Q: The target is a four helix bundle protein from Candidatus Jorgensenbacteria: MQNTIFKLSKYKQILNVASELLRAKEWSNNQEMFQASLERALGLVDLLLTDPKWQDNYYFLLVLREEISKVYVKKQSIADMLKVL

The starting binder is a nanobody: QVQLVESGGGVVQPGRSLRLSCAASGSNVRILMMGWYRQAPGKQRELVASIVVARGSTNYADSVKGRFTISRDNSKNTMYLQMNSLKPEDTAVYYCYAFVRLSLDEDDLDFGEYWGQGTQVTVSS

The predicted pose of the binder on its target:
């Protein structure tokens, strides 16, 4: 599963991250599902950081990861984090 | 669509300064990130500086830290690169870059990448 994401364009890769974030937003009243969706988003961002396609703009991924991490540790709302996208 | 127009390049002596500008235009889009890249003859393009718009977070190549400053004027949708203490190794074509969200619909995530035409910076005695 992880290796197949590298076949996608940068745009589709970000869409996969965004899909997990929108899923987290949908599960705002279920802590277990909320956290699981955020963990999958973080895992995807970590994979994308190793994809050479991001070599010229990896910093956006670092900022995105930090923003998701703040939601995960309850220092920021999911709605505020989505403003980065 | 987004259009990026660069200006401010030129020929200067070592130790002098230049300020590059990049004006971004387009409707119904949101710029997520802007950056400056450069390419010297026979070399690969490299990052110089970038800014993530929503947070104002900046990033610099090690070779320009302390000498170059990226900034943005939200009211004019314009990005700047202040280049101080210029060296011959800074000679390159400098390109403006933007990573953009193409839809204002919260549930419709579409993205684009845009490059300017480039502006020449030459540092030579």

Where do they meet?

A: Along the target's helices and neighboring loops. The target offers nonpolar surface around Y11, Y59, F60 and L85, along with charges at K10, D56, E67 and D80. Numbering is sequential along each chain and follows no antibody scheme. All structures and effects on binding here are computed, and none has been measured.

Q: What does R30S do in the binder's CDR1?

A: The design ranks far lower than the start. The arginine hydrogen-bonds to the backbone of target L85, probably beyond serine's reach. With the replacement, no reliable binding pose emerges.

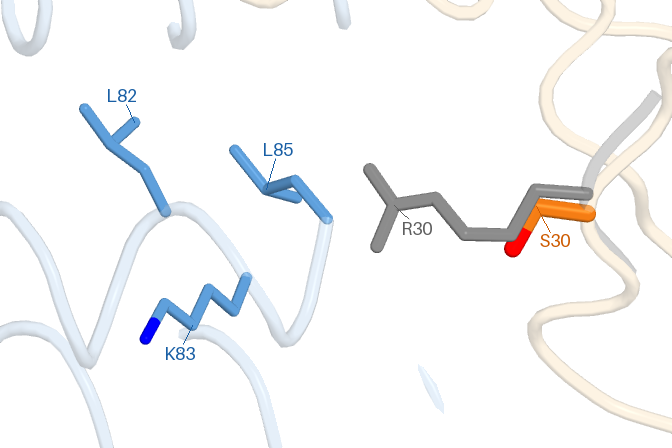
R30S near target L82, K83 and L85, with the old side chain gray, the new one orange and target residues blue. In every panel, a dashed line is a polar contact in that particular model; the text counts only contacts that most of the models share.

Q: And L32M + R55I + F111L?

A: Predicted binding is far worse. Binder L32 and F111 cover nonpolar patches, while R55 in CDR2 forms salt bridges with target E67 and D80. Isoleucine cannot pair with those acids, a plausible cost, but the new pose is uncertain and the replacements are inseparable.

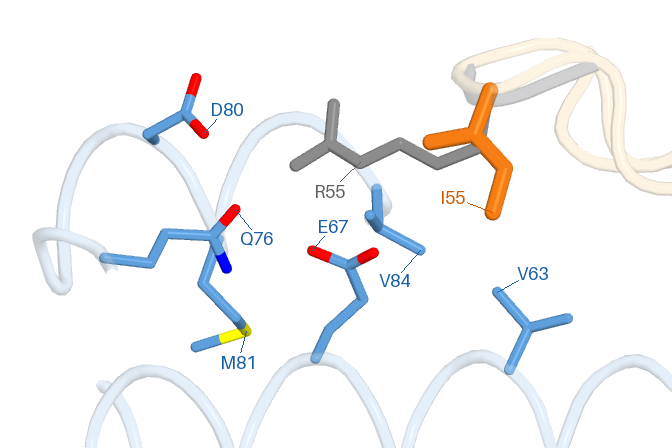
R55I, overlaid on the earlier pose, near target E67, Q76, D80 and V84.

Q: What about S50N + T58N + N59D in CDR2?

A: It ranks lower. Binder N50 gains a hydrogen bond to the backbone of target D56, but positions 58 and 59 let go of target Y59. Binder R55 also loses hydrogen bonds to target Q76 and D80, so the losses seem to outweigh the gains.

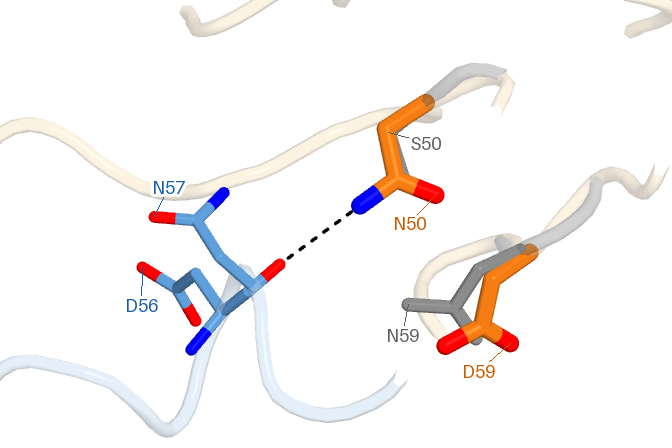
N59D and S50N near target D56 and N57, with the old binder overlaid on the new pose.

Q: How does S57R fare?

A: It ranks about the same, so the start remains the best design so far. Serine rests against target Y59; arginine hydrogen-bonds to it, touches target V63 and forms a salt bridge with E66. Immobilizing a long, well-hydrated side chain may offset those additions.

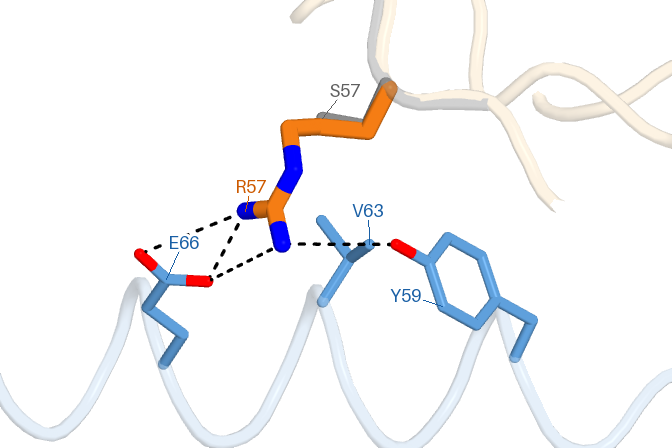
S57R beside target Y59, V63 and E66.

Q: What happens with Y97N in CDR3?

A: It is predicted to bind far worse. The tyrosine hydrogen-bonds to target N57, and the new design cannot be placed reliably. Losing the ring's bulk may matter more than losing that bond.

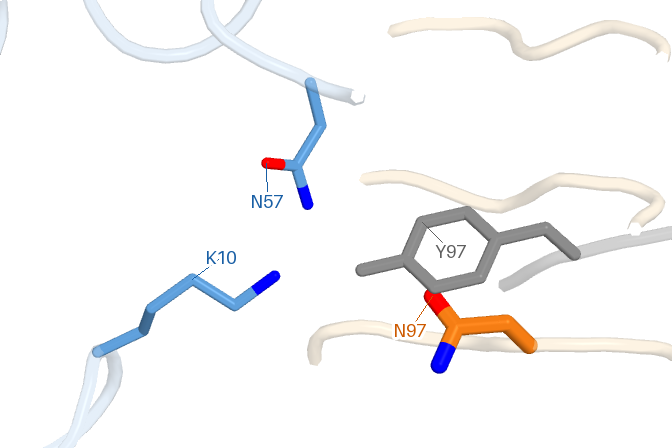
Y97N near target K10 and N57.

Q: And S50R + N59T + R101K?

A: This ranks far lower. Originally, binder S50 grazes target Y59, N59 lies against that ring, and R101 hydrogen-bonds to the backbone of target L85. Arginine might crowd position 50, but there is no dependable pose to show it.

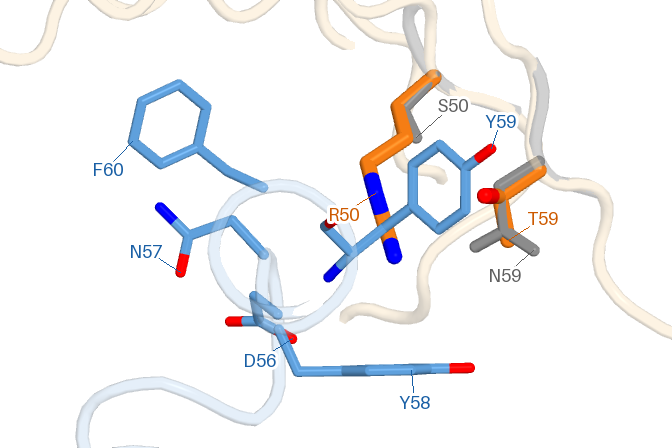
S50R and N59T, overlaid on the earlier pose, near target D56, Y59 and F60.

Q: What comes of V52Y + A54I?

A: Much worse predicted binding. Binder V52 nestles among target Y59, F60 and V63, and A54 meets target V84. Larger side chains may not fit these spots, though the resulting arrangement is unclear.

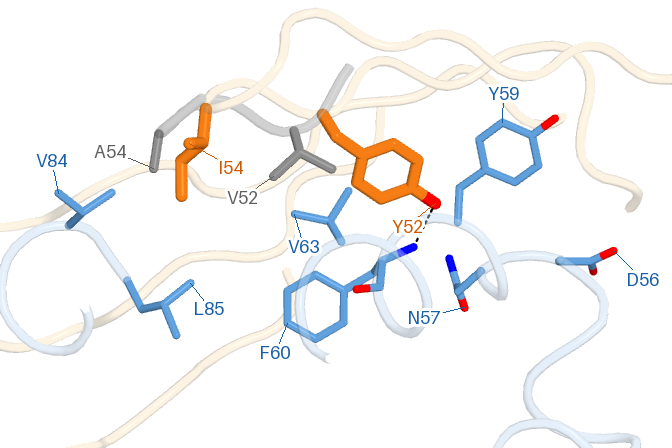
V52Y and A54I among target Y59, F60, V63 and V84.

Q: How about N59R + Y97W + G112T?

A: The design ranks lower. Binder R59 pairs with target E66 and E67 but sits near the like-charged K70. Position 97 trades its bond to target N57 for contact with Y59, and T112 makes no lasting contact. Binder R30 and Y37 also lose hydrogen bonds to the target's backbone, suggesting a wider disturbance.

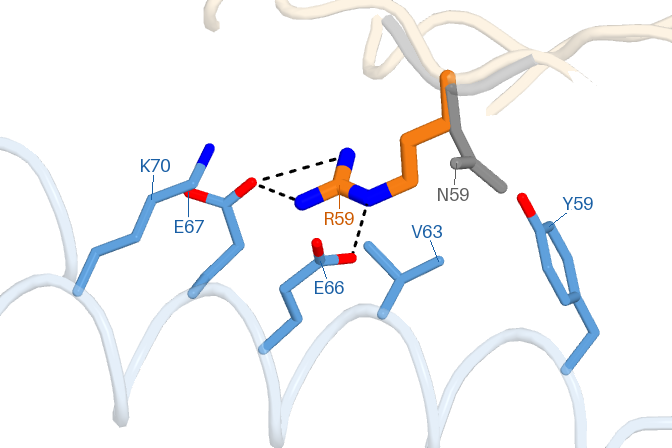
N59R near target E66, E67 and K70, with the old binder overlaid on the new pose.

Q: And Y97F + L109M in CDR3?

A: The ranking is essentially unchanged, and neither replacement is kept. Without the hydroxyl, F97 only brushes target N57. M109 leaves target L15, stays against A18 and makes a backbone hydrogen bond to Y11. The bond from position 97 may be dispensable if the ring stays, unless M109 compensates.

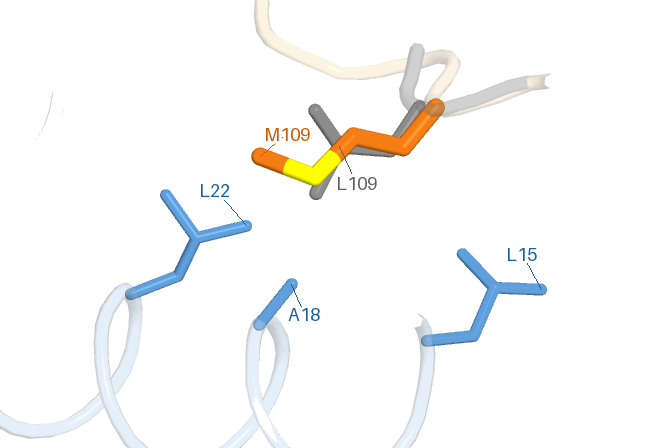
L109M beside target L15, A18 and L22.

Q: Where does V52M + R55H rank?

A: Far lower, and without a trustworthy pose. Histidine is shorter than arginine and mostly neutral, so it probably serves target E67 and D80 poorly. Methionine could also crowd valine's place beside target F60.

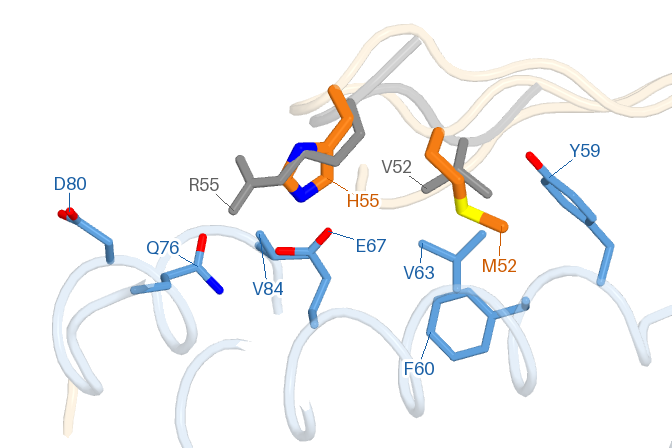
R55H and V52M near target F60, V63, E67 and D80.

Q: What about Y97I + F111Y?

A: It is predicted to bind far worse. Position 97 loses its ring and its hydroxyl near target N57, while 111 gains a hydroxyl where phenylalanine meets the nonpolar target I14 and L15. Either could hurt, and the modeled complex is too uncertain to say which.

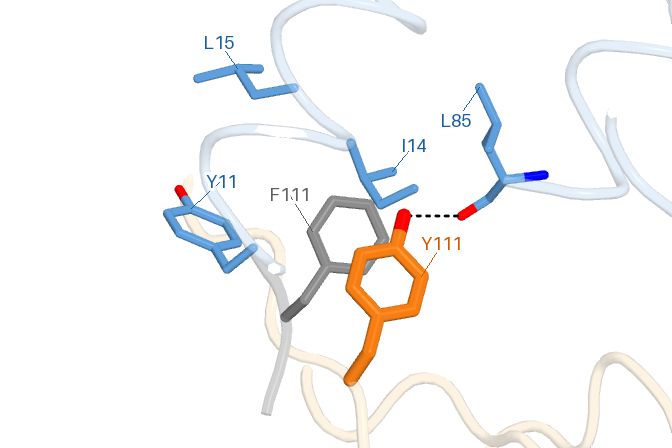
F111Y among target Y11, I14, L15 and L85.

Q: And M33N + S57A + E113D?

A: This ranks far higher and becomes the best design so far. In CDR3, D113 keeps glutamate's salt bridge to target K10 and its contacts with Y11, adding another hydrogen bond to that tyrosine. Binder N33 retains target F60 but leaves N57, A57 still meets target Y59, and framework W115 now touches target D56. The shorter acid may fit more snugly, but no replacement can take sole credit.

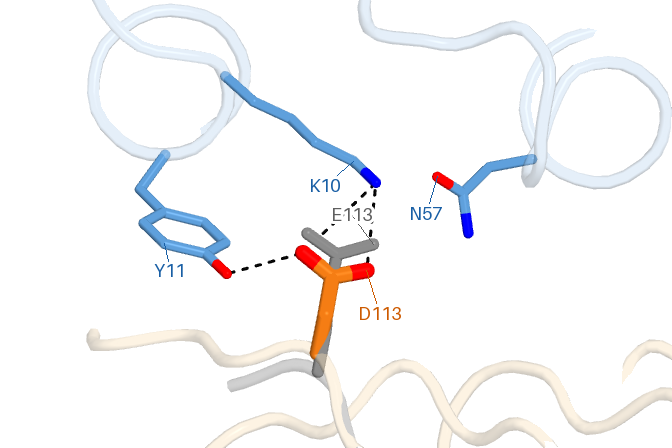
E113D beside target K10, Y11 and N57.

Q: From that design, what does D113L do?

A: Predicted binding becomes far worse, and no convincing pose remains. Leucine can make neither the salt bridge to target K10 nor a side-chain hydrogen bond to Y11, which suggests that this spot needs an acid.

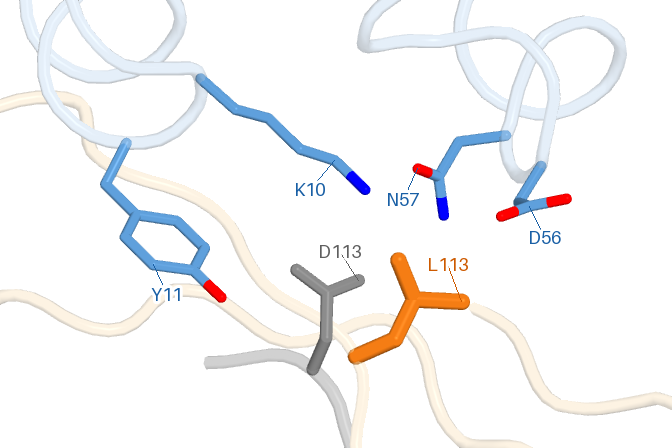
D113L, overlaid on the earlier pose, near target K10 and Y11.

Q: How does N59I + F99I compare?

A: It ranks far lower. In the best design so far, binder F99 sits among target K10, Y11, W54 and F60, while N59 meets target Y59. Isoleucine may fill that aromatic pocket poorly, though the pose is unresolved and N59I could contribute.

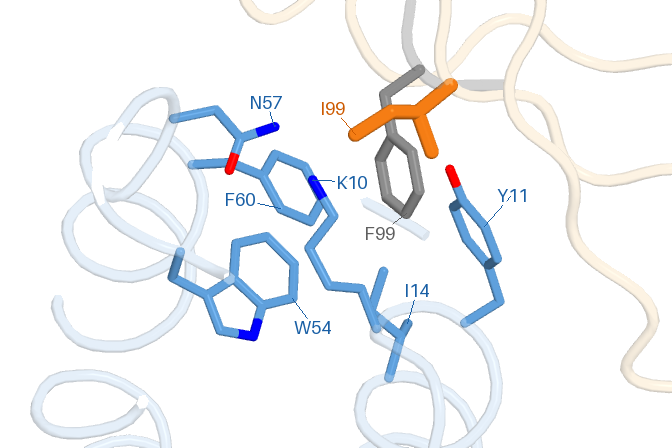
F99I among target K10, Y11, W54 and F60.

Q: What about N33Q in CDR1?

A: It is predicted to bind better and is carried forward. Glutamine keeps the contact with target F60 and adds hydrogen bonds to target N57 and the backbone of D56. Its extra methylene apparently brings the amide within reach, although binder Y97 loses some contact with target N57.

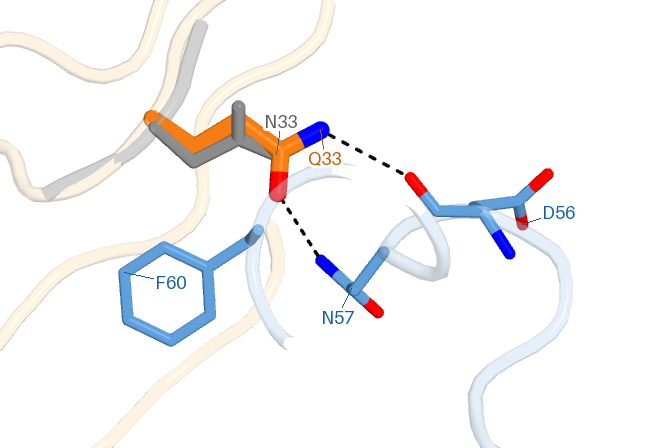
N33Q beside target D56, N57 and F60.

Q: And A57S + L109Y?

A: The pair ranks higher, and both are kept. The restored serine lies against target Y59, as alanine does. Position 109 moves from target L15 to A18, L22 and L85. Broader nonpolar coverage by the ring is a likely reason, though its effect is not isolated.

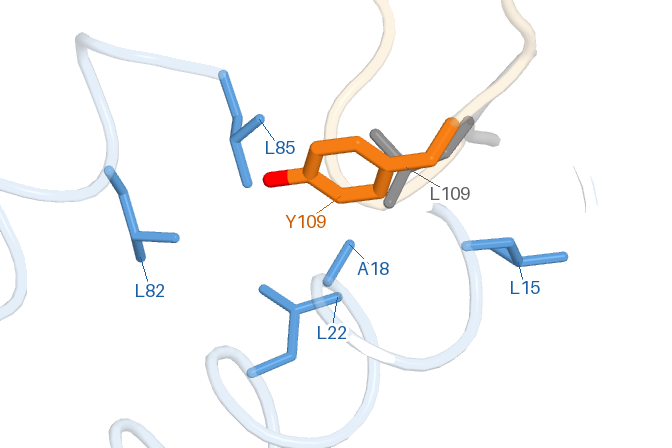
L109Y near target L15, A18, L22 and L85.

Q: What does E106D + D113V give?

A: A far lower rank, with no dependable placement on the target. Binder E106 forms a salt bridge with target K25, which a shorter acid might strain. Valine removes the charge facing target K10, echoing D113L.

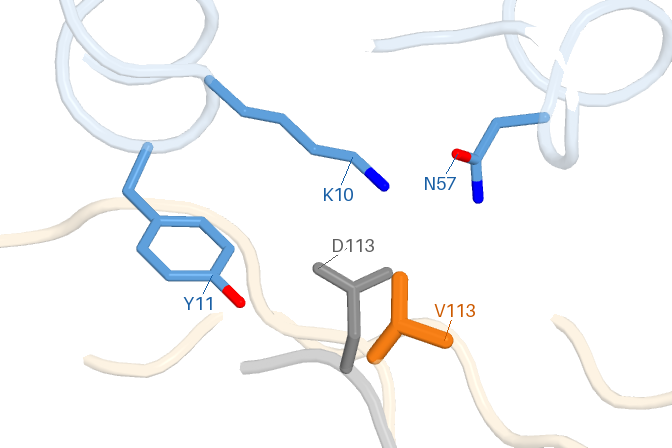
D113V, overlaid on the earlier pose, near target K10, Y11 and N57.

Q: Which design is best overall?

A: The one carrying M33Q + L109Y + E113D. It is predicted to bind far better than the start, with a confidently modeled interface. Its sequence is: QVQLVESGGGVVQPGRSLRLSCAASGSNVRILQMGWYRQAPGKQRELVASIVVARGSTNYADSVKGRFTISRDNSKNTMYLQMNSLKPEDTAVYYCYAFVRLSLDEDDYDFGDYWGQGTQVTVSS

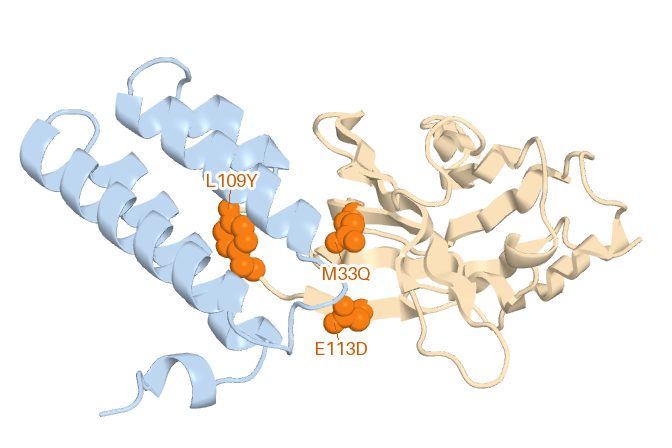
The whole final complex, with the target pale blue, the binder pale orange and side chains that differ from the start as orange spheres.

Q: What does this target want from a binder?

A: The predictions favor polar side chains of suitable length: an acid at 113, aspartate in the best design, facing target K10 and Y11, and glutamine at 33 reaching target D56 and N57. They also favor arginine at 30 beside target L85 and a tyrosine-sized ring at 97.

Combined replacements lend less direct support to arginine at 55 for the target's acids, compact nonpolar residues at 52 and 54, phenylalanines at 99 and 111, and tyrosine at 109. The predictions argue against making 113 nonpolar, shortening the contacting arginines or enlarging 52 and 54 together. Extra salt bridges from 57 or 59 bring no predicted gain in these designs.